Engineer: The target is a DUF5615 domain-containing protein from Acidobacteriota, possibly just one domain of it.

Target sequence: MKIRFQADADLNQRIVRAVRRGQPAIDFQTADEAQIRTLNDPEVLATAAAEARIVVTHDRTTMPVHFATFIGRQNSPGVFVLSQFLPLKLATGELIMIWEASEAEEWTNILQFLPL

Starting antibody Fv: VH: DVQLQESGPSLVKPSQTLSLTCSVTGDSIAEGAWSWIRKFPGNRLEYMGFVQDERFIFYNPSLKSRISITRDTSKNQYYLDLNSVTTEDTATYYCANEDFDYWGQGTLVTVSA VL: DIVLTQSPATLSVTPGNSVSLSCRASQSVGTLLHWYQQKSHESPRLLIKYATTLNSGIPSRFSGSGSGTDFTLSINSVETEDFGMYFCQQLGGKPATFGGGTKLEIK

The two are predicted to dock like this:
């Protein structure tokens, strides 16, 4: 299955737009489209799991702890963590490369810091 | 040939607001994140924050909401405001681009009564 | 905050010899680490980006290695222009942080 992405509320929206522009086939849902801006980390993880989406976030502080708890109870499609300080071009390139080179199933219950 | 240059007062009194301008040539600040960094006496560097746009901004928690970073894309400038300064804010202030490969020359700001 | 510990604090070297500077992070930062040189009265100069990539215009005698928590800047055959302060900066955590620096001085 091809990866489908869910942007967390704190993700730089320009990353979503640049990924969509660079590879129009990628299904990347914004936080606004998913109505998750008021949700906490466990709720964001649950919402994304219900739609089989990998969460993309800048949160390296609390998300890893919440993810570990989440996968102890149910499966997650995965989480990608991008530094808030990673330049747009590099962030975009990493997400497109991973989408092209891997399948969604490879990321089940994995939290991965990017770039690889 | 991107160039960044800091400008503003070199002396600020305690309790006042420190206000600096970064003027950018050779690139547009409408794209990317644009940073402020300071260097204290004794060679300690502190990352202060960045602005990309109103929806993507970062401020170092150590500055306790005293900091504001804004931009004016029509002037190709971005700004630092640091409120309620003390002598501990005496430092050389730098602006830098998203990739950190271009820095301003730095401006020394002294906070003194 | 992610603490970057640079060692040694001061490194004395005779020009022509090679040196290695250490930067250790309190938490993994992956490859998101930059190295800078700063000479007196100058702004920082980016040497190595993302742990290993030489920045444009930097002499090839500079190289970087490491990932995670342990990083090294190497200078092969130090030249007199290389003396000054060296800083690492991590970009993996919030806030981005700098190390305390290593002073490279002539022996």
């Amino acid at each position: 299955m091809k990866i489908r992405f869910q942007a967390d509320a704190d993700l730089n929206q320009r990353i979503v737009r640049a990924v969509r522009r660079g590879q129009p086939a990628i299904d990347f849902q914004t936080a606004d489209e998913a109505q998750i801006r008021t949700l906490n980390d466990p709720e964001v993880l649950a919402t994304a799991a219900a739609e089989a989406r990998i969460v993309v976030t800048h949160d390296r502080t609390t998300m890893p702890v919440h993810f570990a708890t989440f996968i102890g109870r149910q499966n997650s499609p995965g989480v990608f963590v991008l530094s808030q300080f990673l330049p747009l071009k590099l962030a975009t390139g990493e997400l497109i490369m991973i989408w092209e080179a891997s399948e969604a199933e490879e990321w089940t219950n994995i939290l991965q810091f990017l770039p690889l | 040939d991107v160039q960044l240059q800091e400008s503003g007062p070199s002396l600020v009194k305690p309790s006042q607001t420190l206000s600096l301008t970064c003027s950018v040539t050779g690139d547009s600040i409408a794209e990317g994140a644009w940073s402020w960094i300071r260097k204290f006496p004794g060679n300690r560097l502190e990352y202060m924050g960045f602005v990309q746009d109103e929806r993507f901004i970062f401020y170092n928690p150590s500055l306790k909401s005293r900091i504001s970073i804004t931009r004016d894309t029509s002037k190709n400038q971005y700004y630092l405001d640091l409120n309620s300064v003390t002598t501990e804010d005496t430092a050389t202030y730098y602006c830098a681009n998203e990739d950190f490969d271009y820095w301003g020359q730095g401006t020394l700001v002294t906070v003194s009564a | 905050d992610i603490v970057l510990t640079q060692s040694p604090a001061t490194l004395s070297v005779t020009p022509g010899n090679s040196v290695s500077l250490s930067c250790r992070a309190s938490q993994s930062v992956g490859t998101l680490l930059h190295w800078y040189q700063q000479k007196s009265h100058e702004s920082p100069r980016l040497l190595i980006k993302y742990a290993t990539t030489l920045n444009s215009g930097i002499p090839s005698r500079f190289s970087g290695s490491g990932s995670g928590t342990d990083f090294t800047l190497s200078i092969n055959s130090v030249e007199t222009e290389d003396f000054g302060m060296y800083f690492c900066q991590q970009l993996g955590g919030k806030p981005a942080t700098f190390g305390g620096g290593t002073k490279l001085e002539i022996k």

Where do they meet?

Analyst: Mostly on target loops. Numbering sequentially along each chain, heavy CDR-H1 and CDR-H2 face target N12 and the helical Q13 and R14. Both chains surround the target stretch from S83 to P87, while the light chain also reaches target R60, L90 and P115. All structures and binding effects here are computed, and would take experiments to confirm.

Engineer: What does heavy F56->H, in CDR-H2, do?

Analyst: Computed binding goes down sharply. The phenylalanine rests against target N12, H58 and Q84, bridging separate parts of the target chain. With histidine, the model finds no reliable bound arrangement, so its contacts are unknown. A smaller, more polar ring may cover that surface poorly.

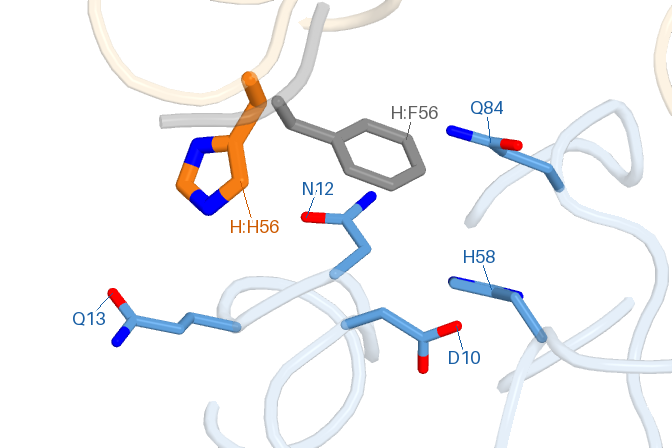
Heavy F56->H laid onto the earlier design's pose, with the old side chain gray, the new one orange, and target residues including N12, H58 and Q84 blue. In every panel, a dashed line is a polar contact in that particular model; the description keeps to bonds found in a majority of the models.

Engineer: And heavy Q52->E, in the same loop?

Analyst: This mutant is predicted to bind much worse, and its placement is uncertain. The glutamine hydrogen-bonds to target N12 and lies along R14. Glutamate has nearly the same shape but cannot donate a hydrogen bond, and it adds a charge beside heavy D53. Either could outweigh any attraction to the arginine.

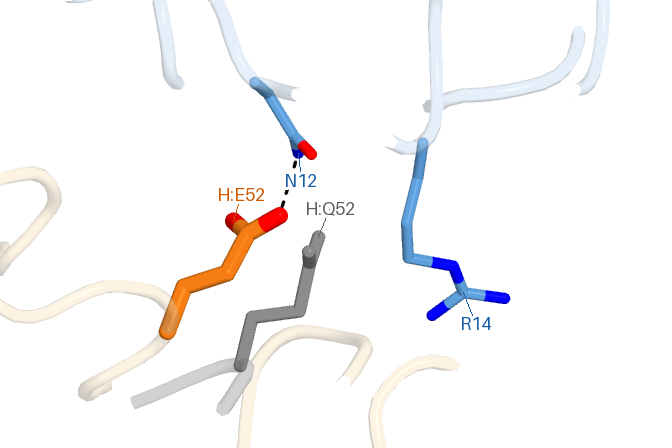
Heavy Q52->E with target N12 and R14.

Engineer: How does heavy F56->I fare?

Analyst: Predicted affinity is far lower, with no dependable model of the complex. Isoleucine keeps the position hydrophobic, but it is short and branches near the backbone. It probably cannot span target N12, H58 and Q84 as the flat ring does.

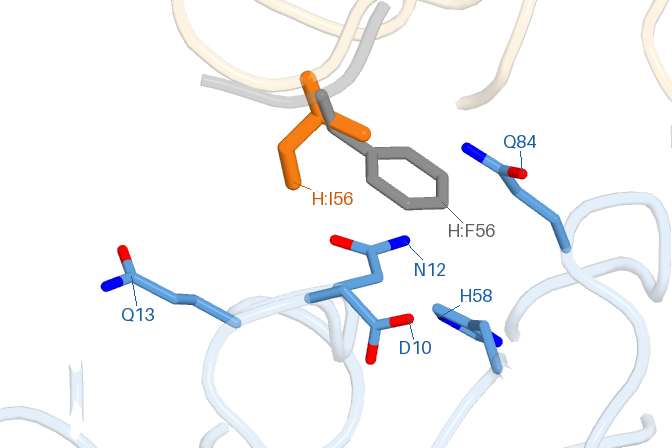
Heavy F56->I laid onto the earlier design's pose, near target N12, H58 and Q84.

Engineer: What about light K94->Y, in CDR-L3?

Analyst: It is predicted to boost binding, and this mutant becomes the working design. The contacts don't explain the gain. Lysine lies against target Q84 and hydrogen-bonds to it, whereas tyrosine only grazes it, and heavy F58 loses its Q84 contact too. Removing a positive charge near an arginine-bearing surface might help, but that is conjecture.

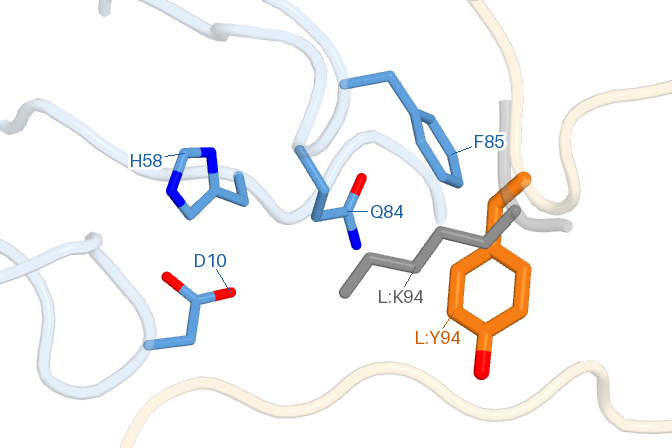
Light K94->Y with target D10, H58, Q84 and F85.

Engineer: With Y94 in place, what does light G93->T do next door?

Analyst: The mutant is far less likely to bind, by the model, and no convincing pose emerges. The glycine only brushes target R60 and F85, so little direct contact is at stake. Glycine permits backbone angles that threonine resists, which suggests this position matters for the shape of CDR-L3.

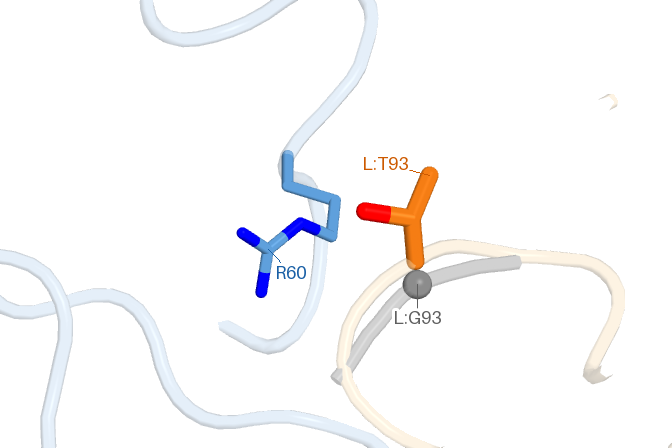
Light G93->T with target R60.

Engineer: And the neighbouring glycine, with light G92->F?

Analyst: Computed binding drops steeply. The glycine's backbone hydrogen-bonds to target R60. Phenylalanine lays its ring against R60 and F113, but that bond disappears. The bulky side chain likely shifts the loop, and the added surface contact does not appear to repay the cost.

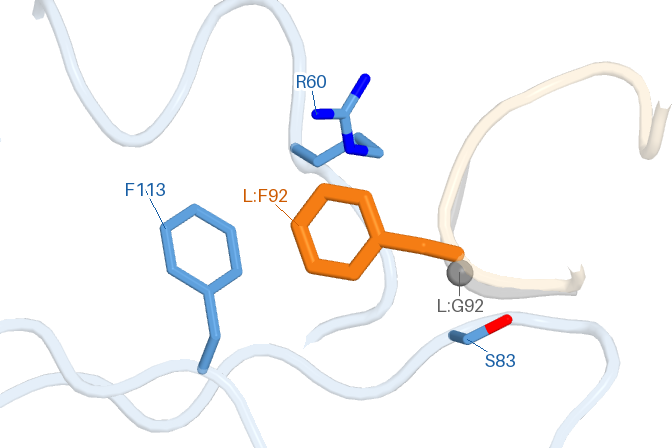
Light G92->F with target R60, S83 and F113.

Engineer: What happens with light S28->D, in CDR-L1?

Analyst: Predicted affinity is about the same, so serine stays. Its backbone bond to target R60, present in the starting model, has faded to a faint contact in the working design. The aspartate mutant has that bond, but its acidic side chain forms no salt bridge, which may be why the charge brings nothing.

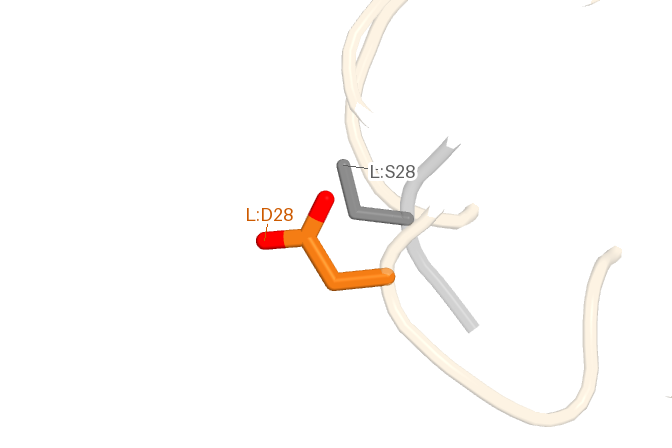
Light S28->D, with no target residue close enough to be drawn.

Engineer: How about heavy A30->L, in CDR-H1?

Analyst: Computed binding hardly moves, and alanine is kept. Both residues hydrogen-bond to target R14 through the backbone. The larger leucine side chain finds no new partner on the target.

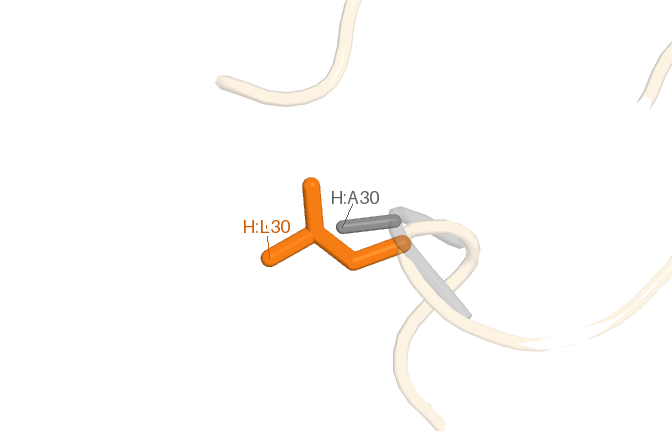
Heavy A30->L, with no target residue near enough to appear.

Engineer: What does heavy D53->T do in CDR-H2?

Analyst: It is predicted to diminish binding greatly. Aspartate forms a salt bridge with target R14, while neutral threonine merely sits against it. Heavy Q52 also loses its contact with R14, and light Y50 with target P87. The charge pair thus seems to help seat the wider interface.

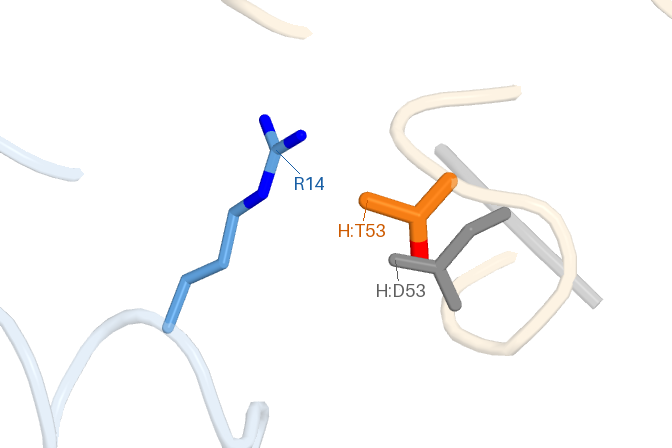
Heavy D53->T with target R14.

Engineer: And heavy A30->G?

Analyst: The mutant is predicted to bind about as well, so the working design is unchanged. The backbone bond to target R14 survives. Since glycine, alanine and leucine behave alike, the side chain here seems to matter little.

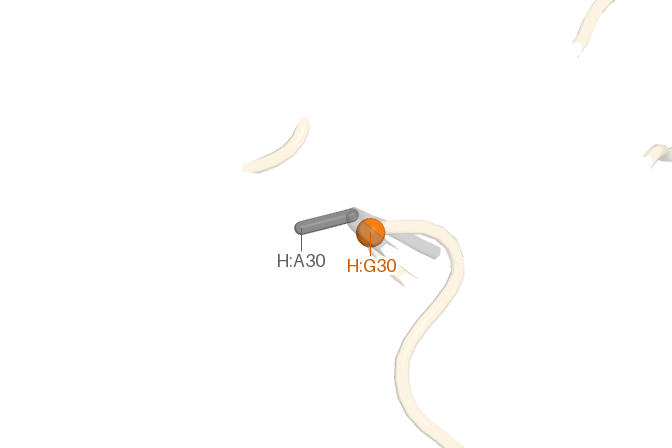
Heavy A30->G, with no target residue within drawing range.

Engineer: What is the result for heavy F56->L?

Analyst: Predicted affinity falls a long way, and the model cannot place the antibody with confidence. Leucine branches farther from the backbone than isoleucine yet fares similarly. Hydrophobicity alone appears insufficient against target N12, H58 and Q84.

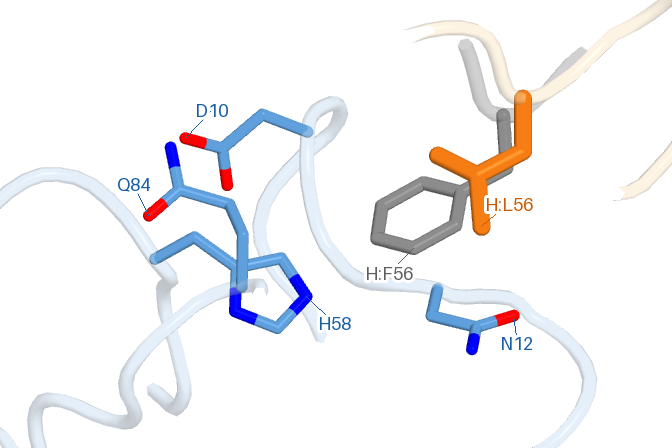
Heavy F56->L laid onto the earlier design's pose, beside target N12, H58 and Q84.

Engineer: How does light L32->Y, in CDR-L1, compare?

Analyst: It is predicted to bind worse, so leucine stays. Leucine contacts target P115. Tyrosine keeps that, adds S83 and L86, and hydrogen-bonds to the backbone of L114. Meanwhile heavy F58 loses contact with target F85 and heavy F100 gains it. The larger ring may disturb the fit around F85, though the contacts alone don't settle the cause.

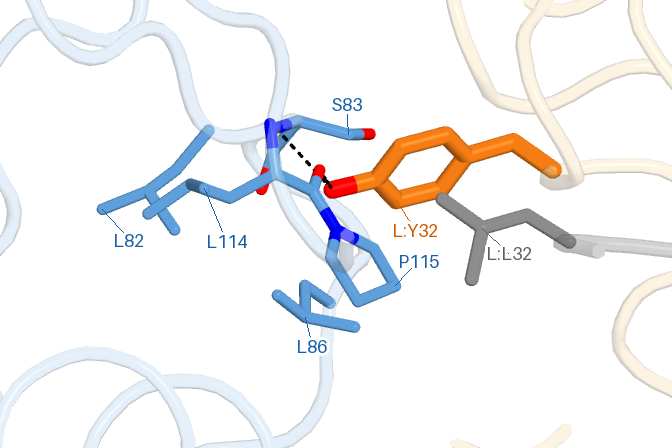
Light L32->Y with target S83, L86, L114 and P115.

Engineer: What about heavy F56->Q?

Analyst: Computed binding goes down heavily, again without a trustworthy pose. Glutamine could in principle hydrogen-bond to target N12, H58 or Q84, but polar and aliphatic replacements alike lose out. The likeliest reading is that this spot needs phenylalanine's broad, flat, nonpolar face.

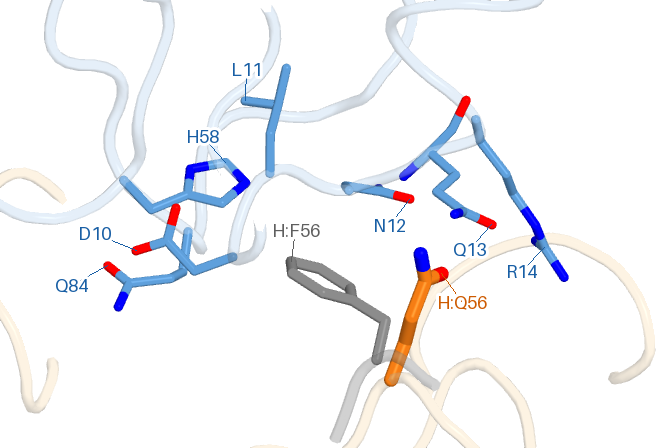
Heavy F56->Q laid onto the earlier design's pose, among target residues including N12, H58 and Q84.

Engineer: And light L91->Y, in CDR-L3?

Analyst: By the model, this mutant is much less likely to bind, and its pose is unresolved. Leucine's backbone hydrogen-bonds to target S83, and its side chain meets F85. Heavy Y47, F50 and F58 and light A96 also surround F85, so a tyrosine probably overcrowds that pocket.

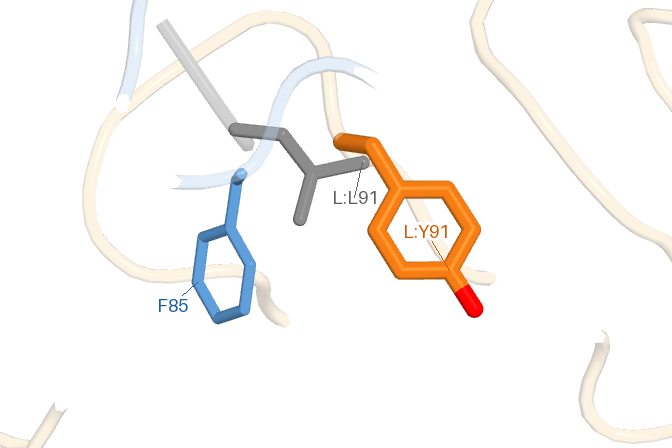
Light L91->Y with target F85.

Engineer: What does light S28->W do?

Analyst: Computed binding goes up, and W28 joins Y94 in the working design. Where serine only skims target R60, tryptophan makes the backbone bond to it and sets its ring against F113. Aspartate makes the same bond without a benefit, so the aromatic contact is the more plausible source of the gain.

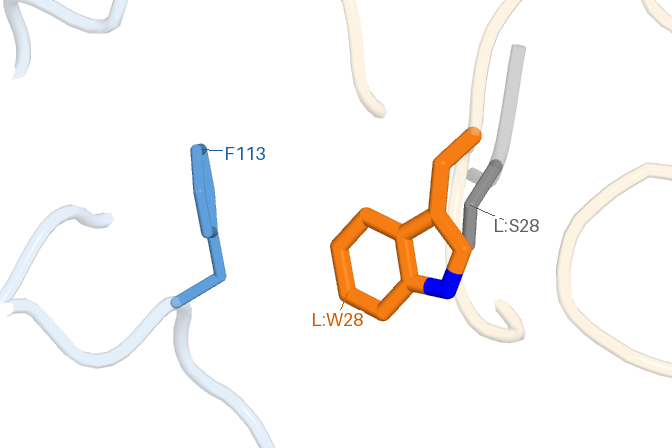
Light S28->W with target F113.

Engineer: And heavy D99->W, in CDR-H3?

Analyst: Predicted affinity is higher, and the mutation is carried forward. Aspartate scarcely reaches target P87, whereas tryptophan covers both P87 and L90. These side chains are nonpolar, so a broad ring presumably suits them better than a short, charged group.

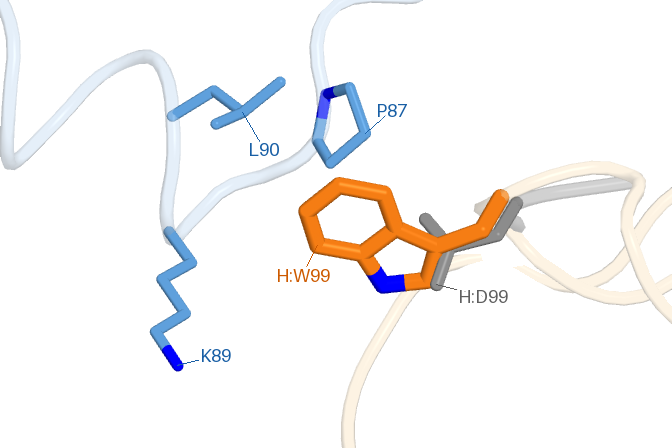
Heavy D99->W with target P87, K89 and L90.

Engineer: Which design comes out best overall?

Analyst: The one combining light S28->W/K94->Y with heavy D99->W. It is predicted to bind far better than the start, and its interface is modelled with confidence.

Final sequence: VH: DVQLQESGPSLVKPSQTLSLTCSVTGDSIAEGAWSWIRKFPGNRLEYMGFVQDERFIFYNPSLKSRISITRDTSKNQYYLDLNSVTTEDTATYYCANEWFDYWGQGTLVTVSA VL: DIVLTQSPATLSVTPGNSVSLSCRASQWVGTLLHWYQQKSHESPRLLIKYATTLNSGIPSRFSGSGSGTDFTLSINSVETEDFGMYFCQQLGGYPATFGGGTKLEIK

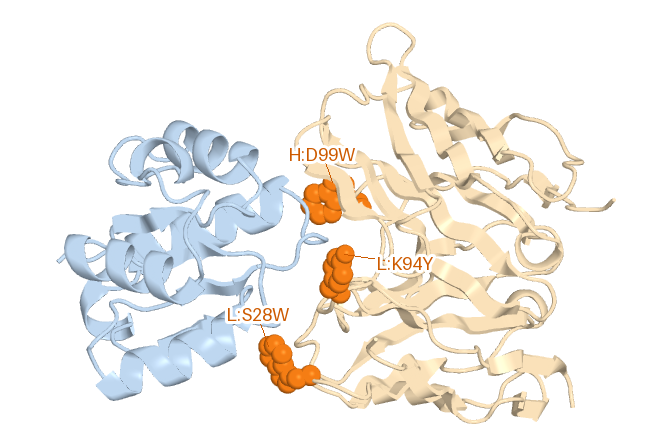
The whole final complex, with the target pale blue, the antibody pale orange, and the side chains that differ from the start as orange spheres.

Engineer: So what does this target want from a binder?

Analyst: The predictions favor keeping the polar network of CDR-H2, with acidic heavy D53 paired to target R14 and neutral heavy Q52 bonded to target N12. They favor phenylalanine at heavy 56, against target N12, H58 and Q84. Target F85 sits among heavy Y47, F50 and F58 and light L91 and A96, and leucine suits light 91 better than tyrosine. Glycines are preferred at light 92 and 93, probably to hold the backbone in position for target R60.

Room for computed gains lies where a small residue falls just short of a nonpolar patch: tryptophan at light 28 reaches target F113, and tryptophan at heavy 99 reaches P87 and L90. Tyrosine is favored over lysine at light 94 for unclear reasons, and heavy 30 tolerates small or larger nonpolar residues.

The predictions argue against replacing the ring at heavy 56, removing the charge at heavy 53, adding one at heavy 52, or enlarging light 32 or 91 to 93. Extra contacts there can come with lower predicted affinity, apparently when they disturb a fit that is already in place.